Scientist: A tryptophan on a helix marks this site on an SDR family oxidoreductase from Chloroflexota. The target sequence is: MRSSVSKGFFQTIEVKALNNRVALITGAGRRGGIGAAIALTLAQRGAHIVISDICATQTELLAVNNPAWEELQNVAREIETCGGRALALRADVTDADSVQAMVERVRAEFGRLDILVNNAGIAISPGPVVFMPDEAWRKTLDVNATGTFLCCKYALPLMLDGERGGRVINIASIASERPKPNMAAYAASKAAVVALTRSLAQEVAMFNITVNALLPGDVETALKQWGVQLEADAKGLTYDEVYAGQIARIPLGRFAQPQDVAHMVAWLASDNANFITGQAFAVTGGREWT

The starting minibinder, 91 residues long, is: SILELLKKLVEEKVGGKKNLSSVEFFSAIREVIKELSELSSDEDANLKQVYVYVGDFDDNVHYRTVESPSGKVYVIVYAQDTGRFVVKQLN

Predicted complex (target, then binder):
């Protein structure tokens, strides 16, 4: 007798939307960061995951943009608990040879790429344009804009090989559309990402590859919490007083969580978003920038 | 220490002074860095301005990061509305 009915049957009939898809997420080495949340969410939806980060030893990157290699590996191990495969890769998105090597590792390990999420980026300290060092401007553009370009350039051939369509999701910022004073390099770099998104979407639409951008606002990360504390110290206020003041500017009354961004990425990656391309979506809780 | 001398010089340039613009604050910190290198024989007092993102603050808060030759990073955060500031070592 070959009965397939069991107690677990109804609990296992859920169809995983991204089952057997392969996703590459850059800038995913921070456990509480946006990249790691995206990777984990896609894995929970059935995808196999490749995560990358620079993992350099330079101290100027230590605070937010330079996780240790071990931290990236720990993120990969957490992803594997979702039942799929995970691969951690050290890559510098500003280095074409590094990006090519990363893509060749994906090809060798999985033979395909279905979802590319360009999340690697830096936010160098804001300041007046007249005081911005030329190299800080160049570095910001190089990581955020050139890095996104390079990953698209070298990953797309692997995505095209499968003739299965695909998804490119670029993590820009609301600063690309609503810049504030003292954010010129960051805002310009993220506006370039939005423009790249729209141009590339037209080029690859005939291959059923969609290309979209997300524009997050304030997201609750370790860096945000650190910034709230520094502002509180400078103002002689408590953490809770500054925190309350910041969330009061957000109509939904809270910071976004990394998962709020990740859920939108997962939707854009799914078959339900087949007709959505060349778009830029704010994820801001309704924050007004005026 | 370098941190304590830095705090003292920042106090002299911005402490208690309300309504410094970001331009004025950056100018003051540039002068602090110059004075620190002149007052200390410690090579590690030769700070350079670096740009490290440490948070998204209120529009009335200005900050600047500086790095020593040994790789120590300090942040100076100034609250325009009160004239208060803090100086912290990040690493």
């Amino acid at each position: 007798m070959r009965s397939s009915v069991s107690k677990g049957f109804f609990q296992t009939i859920e169809v995983k939307a991204l089952n057997n898809r392969v996703a590459l997420i850059t800038g995913a080495g921070r456990r509480g960061g946006i990249g790691a949340a995206i990777a984990l969410t896609l894995a929970q939806r059935g995808a196999h995951i490749v995560i990358s980060d620079i993992c350099a030893t330079q101290t100027e990157l230590l605070a937010v943009n330079n996780p240790a290699w071990e931290e990236l590996q720990n993120v990969a191990r957490e992803i594997e608990t979702c039942g799929g495969r995970a691969l951690a890769l050290r890559a510098d998105v500003t280095d074409a040879d590094s990006v090519q090597a990363m893509v060749e590792r994906v090809r060798a390990e999985f033979g395909r790429l279905d979802i590319l999420v360009n999340n690697a980026g830096i936010a160098i300290s804001p300041g007046p344009v007249v005081f911005m060092p030329d190299e800080a401007w160049r570095k910001t553009l190089d990581v955020n804009a050139t890095g996104t370009f390079l990953c698209c350039k070298y990953a797309l051939p692997l995505m095209l090989d499968g003739e299965r369509g695909g998804r490119v999701i670029n993590i820009a910022s609301i600063a690309s559309e609503r810049p504030k004073p003292n954010m010129a390099a960051y805002a310009a770099s993220k506006a370039a990402v939005v423009a790249l998104t729209r141009s590339l979407a037209q080029e690859v639409a005939m291959f059923n590859i969609t290309v979209n951008a997300l524009l997050p606002g304030d997201v609750e990360t370790a860096l945000k919490q650190w910034g709230v504390q520094l502002e509180a110290d400078a103002k002689g206020l408590t953490y809770d007083e500054v925190y309350a003041g910041q969330i009061a500017r957000i109509p939904l009354g809270r910071f976004a969580q990394p998962q709020d961004v990740a859920h939108m990425v997962a939707w854009l990656a799914s078959d339900n978003a087949n007709f959505i391309t060349g778009q830029a979506f704010a994820v801001t809780g309704g924050r007004e920038w005026t | 220490s370098i941190l304590e001398l830095l705090k003292k010089l920042v106090e002299e340039k911005v402490g208690g002074k309300k309504n410094l613009s970001s331009v004025e604050f950056f100018s003051a910190i540039r002068e602090v860095i110059k004075e620190l290198s002149e007052l200390s024989s410690d090579e590690d007092a030769n700070l350079k301005q670096v740009y490290v993102y440490v948070g998204d603050f209120d529009d009335n808060v200005h900050y600047r990061t500086v790095e020593s030759p040994s790789g120590k990073v300090y942040v100076i955060v100034y609250a325009q509305d009160t004239g208060r500031f803090v100086v912290k070592q990040l690493n």

Colleague: Every structure and outcome we discuss is a model's prediction rather than a measurement.

Scientist: Binder D59 forms a salt bridge from a loop to target K180. How does D to S at position 59 affect the favourability of binding?

Colleague: It is predicted to be unaffected. S59 has no lasting target contact, so that bridge seems dispensable. The start remains our working design.

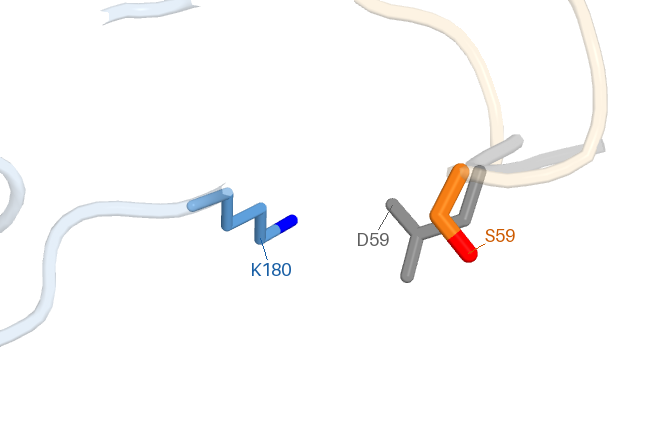
D to S at position 59 near target K180, with the old side chain gray, the new one orange and target residues blue. Each close-up shows one of several predicted models, with close polar atoms joined by dashes; the text follows the consensus of the predictions, so the two can differ.

Scientist: Loop residue Y51 lies against target I124, S125, P133 and A136, while strand residue K88 touches target L230 and pairs with D233. Do Y to D at position 51 and K to E at position 88 weaken or strengthen association?

Colleague: Neither, by prediction, so neither is kept. D51 retains only target I124, and E88 puts like charges together at target D233. A new contact between binder V54 and target W226 may compensate.

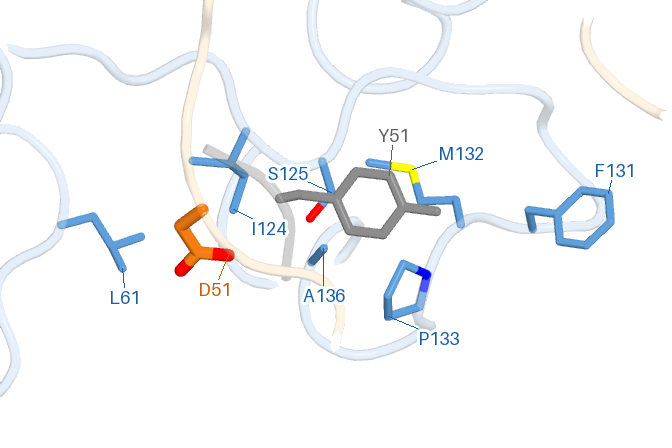
Y to D at position 51, with target I124, S125, P133 and A136.

Scientist: Loop residue D58 bridges to target K235 and R249 and has a backbone hydrogen bond with the similarly charged E231. Strand residue V86 touches target D233 and A234. Assess whether D to S at position 58 with V to I at position 86 damages binding.

Colleague: It doesn't; predicted binding improves, and both enter the working design. S58 keeps the backbone bond and trades the bridges for hydrogen bonds to target E231 and Q246, while I86 keeps valine's partners. Relief of charge repulsion may help, but neither mutation is isolated.

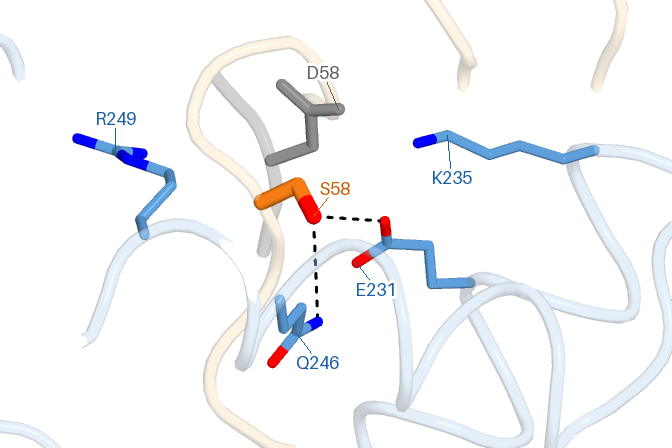
D to S at position 58, with target E231, K235, Q246 and R249.

Scientist: Loop residue V54 rests on target L230. What does V to I at position 54 do to the favourability of binding?

Colleague: It stays about level in the model, so valine remains. I54 meets target W226 instead, perhaps exchanging one hydrophobic contact for an equivalent one.

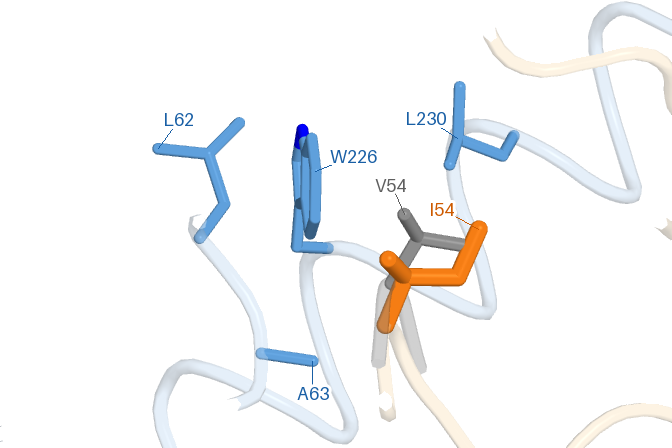
V to I at position 54, with target W226 and L230.

Scientist: Loop residue V50 has no consistent target contact. Does V to S at position 50 weaken or strengthen association?

Colleague: It strengthens predicted association and is kept. S50 only grazes target S125, so the contacts don't explain the gain.

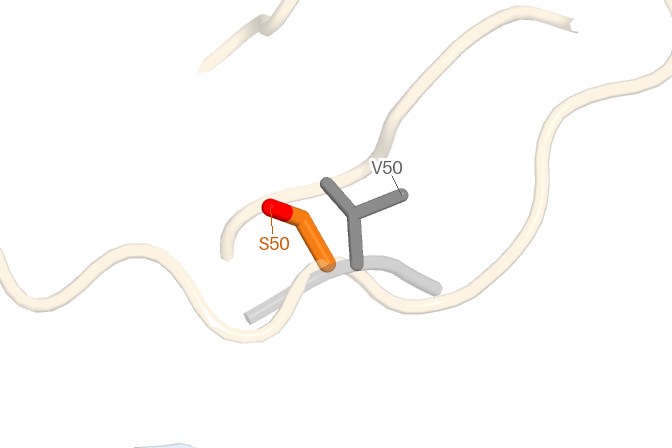
V to S at position 50, with no target residue near enough to draw.

Scientist: On the binder's second helix, F26 covers target G127, P128 and F131, and S27 brushes that same F131. Do F to Q at position 26 and S to F at position 27 damage binding?

Colleague: They do; modelled binding suffers, and both are dropped. Q26 loses target G127, while F27 settles against target F131. Binder Q49 and Y53 also lose target P133 and P126, respectively. This nonpolar patch may prefer phenylalanine at 26, though either mutation could be responsible.

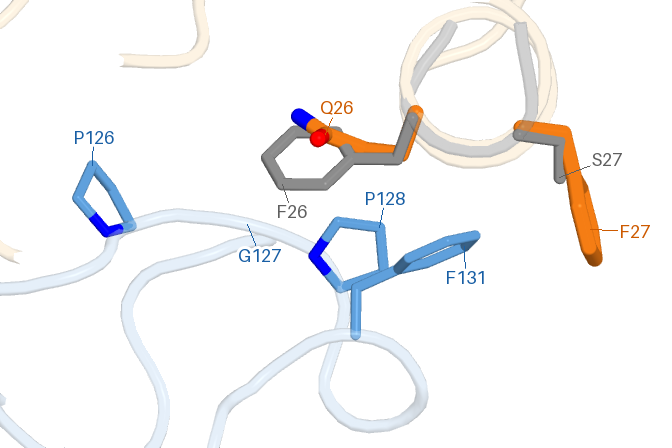
F to Q at position 26 and S to F at position 27, with target G127, P128 and F131.

Scientist: Loop residue V52 touches target L61, and strand residue V61 touches target E231. How does binding favourability respond to V to N at position 52 with V to W at position 61?

Colleague: It is predicted to fall, so both valines stay. N52 merely skims target L62. W61 contacts target G227 and L230 and hydrogen-bonds to E231, while binder F57 loses those first two residues. Crowding by tryptophan or the lost hydrophobic contact at 52 could explain it.

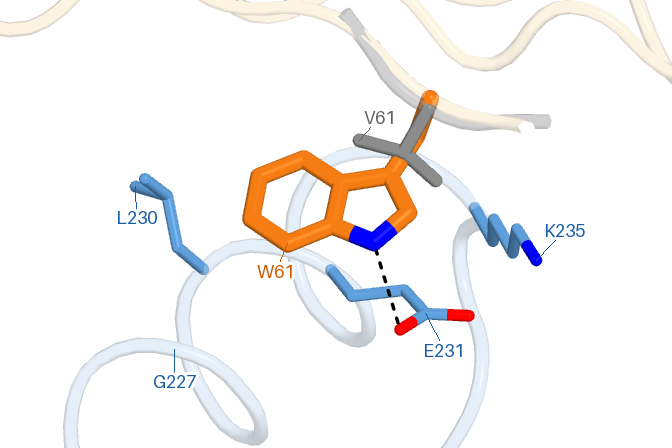
V to W at position 61, with target G227, L230 and E231.

Scientist: Loop residue F57 lies on target G227, L230 and E231, and strand residue V77 on target A234. Do F to Y at position 57 and V to A at position 77 weaken or strengthen association?

Colleague: Neither, in the model, and the working design stands. Y57 moves to target P126, N182 and M183, and A77 meets target L230. Gains such as a salt bridge from binder D56 to target K224 may offset losses such as binder S58's backbone bond.

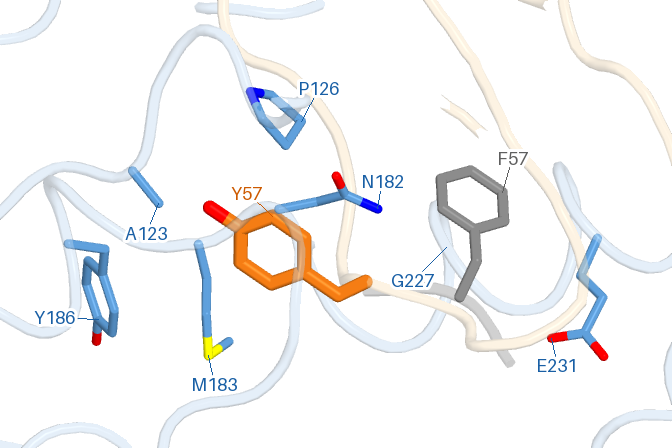
F to Y at position 57, with target P126, N182, M183 and G227.

Scientist: Binder F57 thus stays put, beside S58 and its bonds to target E231. Assess whether F to L at position 57 with S to T at position 58 damages binding.

Colleague: It doesn't; predicted binding is stable, and neither is adopted. L57 retains only target G227, but T58 holds target E231, bonds to K235 and touches Q246, possibly making up the difference.

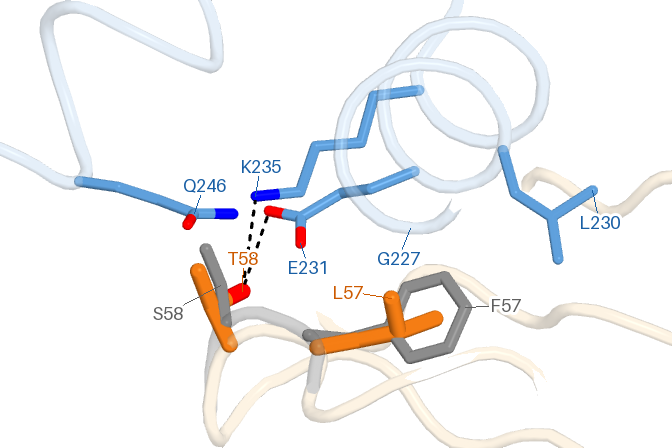
F to L at position 57 and S to T at position 58, with target G227, E231, K235 and Q246.

Scientist: Helix residue R30 leans on target F131, and binder Y51 on target I124, P133 and A136. How do R to D at position 30 and Y to T at position 51 affect binding favourability?

Colleague: It is computed to rise, and both join the working design. D30 hardly reaches target F131. T51 keeps target I124 and forms a backbone-to-backbone hydrogen bond with S125, while binder Q49 bonds to target F131's backbone. A smaller residue may let the loop sit closer, but aspartate at 51 showed no such bond, and the credit cannot be divided.

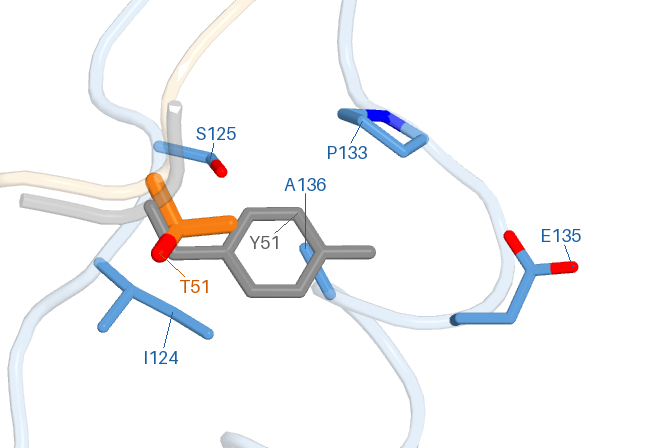
Y to T at position 51, with target I124, S125 and P133.

Scientist: Binder I86 sits against target D233 and A234. Does I to Y at position 86 weaken or strengthen association?

Colleague: It weakens predicted association, so isoleucine stays. Y86 adds target L230, but binder R84 loses its hydrogen bond to target A234's backbone. The ring may be too bulky for the strand to seat well.

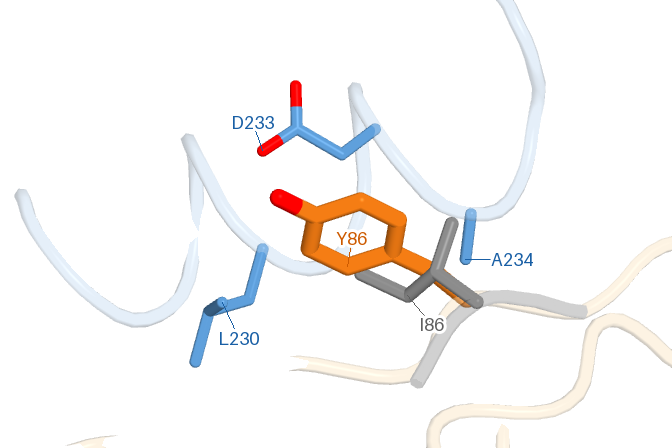
I to Y at position 86, with target L230, D233 and A234.

Scientist: Loop residue G55 just brushes target L223, and I86 still meets target D233 and A234. Do G to V at position 55 and I to W at position 86 damage binding?

Colleague: They do; predicted binding suffers greatly, and both are discarded. V55 presses on target L223, K224 and G227, and W86 adds target L230. Binder Y53 loses target M183 and L223, and binder V54 loses target L230. Bulk at 86 probably hurts again, and replacing the flexible glycine may distort the loop.

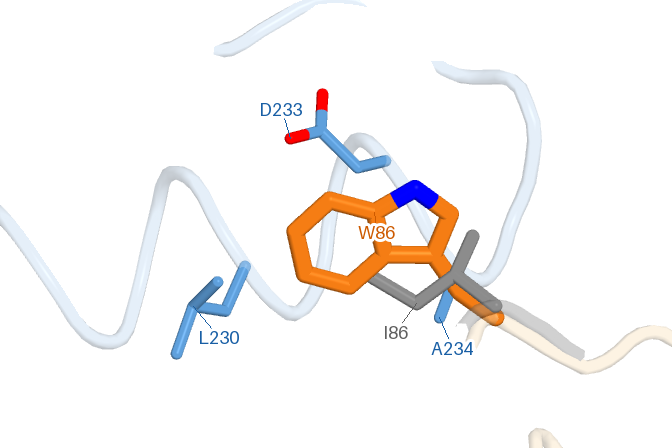
I to W at position 86, with target L230, D233 and A234.

Scientist: Binder S58 bonds to target E231, and strand residue F85 scarcely reaches target A234. How do S to N at position 58 and F to K at position 85 affect binding favourability?

Colleague: It goes down in the model, so neither is kept. N58 still bonds to target E231 but loses the backbone bond, and binder D59 and N60 lose their polar links. Asparagine may fit this loop less well than serine or threonine, or K85 may unsettle the strand.

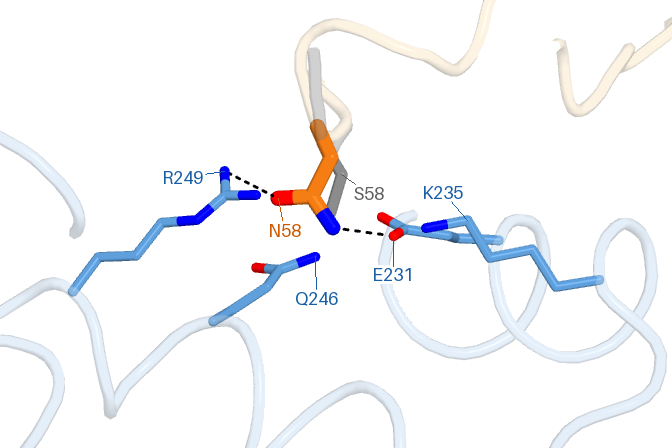
S to N at position 58, with target E231, K235 and R249.

Scientist: Binder F57 now touches target G227 and L230, and loop residue L90 touches target L61 and W226. Do F to Y at position 57 and L to F at position 90 weaken or strengthen association?

Colleague: They are expected to weaken it, and the working design stands. Y57 keeps only target G227, F90 exchanges target L61 for L62, and binder T51 loses its backbone bond. Tyrosine was tolerated earlier, which casts suspicion on F90, though the surrounding sequence differed.

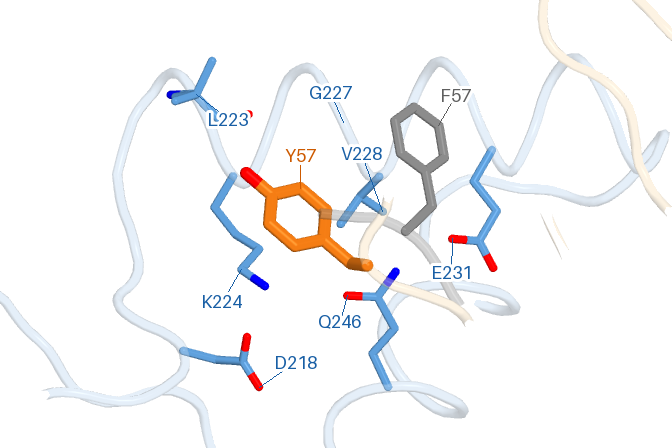
F to Y at position 57, with target L223, G227 and E231.

Scientist: In the binder's loop, D59 now pairs with target K180 and R249, and N60 hydrogen-bonds to target K235. Assess whether D to N at position 59 with N to W at position 60 damages binding.

Colleague: It does; computed binding suffers, and both are left out. N59 only grazes its former partners, and W60 finds no stable contact. Those losses are the likely cost, although serine was tolerated at 59 when only the bridge to target K180 was at stake.

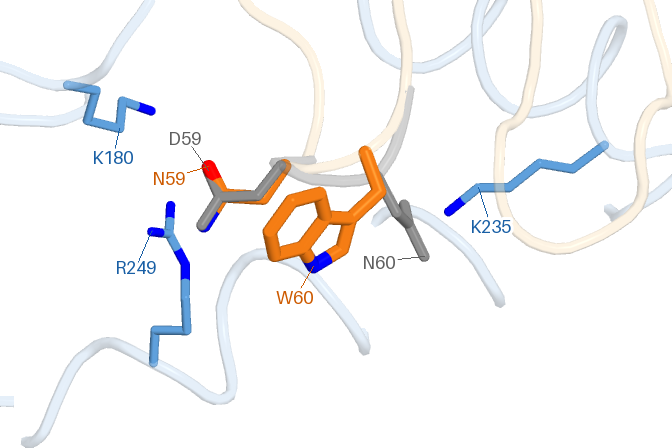
D to N at position 59 and N to W at position 60, with target K180, K235 and R249.

Scientist: Which design is best overall?

Colleague: The one carrying D30, S50, T51, S58 and I86, predicted to bind far better than the start, with a confidently modelled interface: SILELLKKLVEEKVGGKKNLSSVEFFSAIDEVIKELSELSSDEDANLKQSTVYVGDFSDNVHYRTVESPSGKVYVIVYAQDTGRFIVKQLN

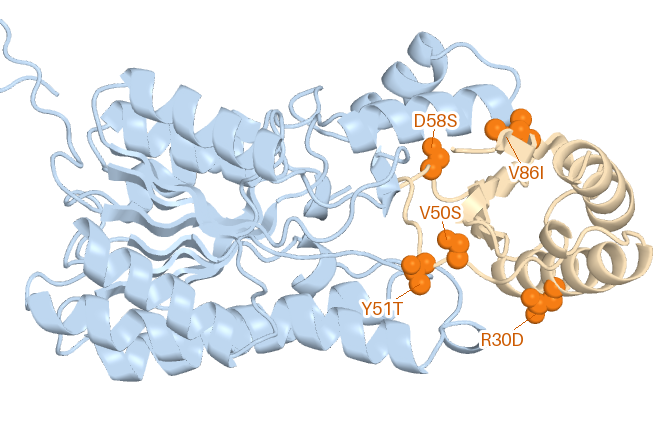
The final complex, with the target pale blue, the binder pale orange and the changed side chains as orange spheres.

Scientist: What does this target want from a binder?

Colleague: The predictions favor hydrophobic cover: binder F26 on target P128 and F131, Y53 on target M183 and L223, and V54, F57 and L90 along the helix bearing target W226 and L230. They favor small hydroxyl residues at binder positions 50, 51 and 58, the last two hydrogen-bonding to target S125 and E231, though only serine 50 shows a benefit alone. Binder D59 and N60 supply acidic and polar partners for target K180, R249 and K235, and position 86 suits a branched aliphatic side chain.

They disfavor large aromatics at 86 and, less certainly because the mutations come paired, extra bulk at 55, 60, 61 and 90 or polar residues at 26 and 52. A larger side chain can gain contacts of its own while its neighbours lose theirs.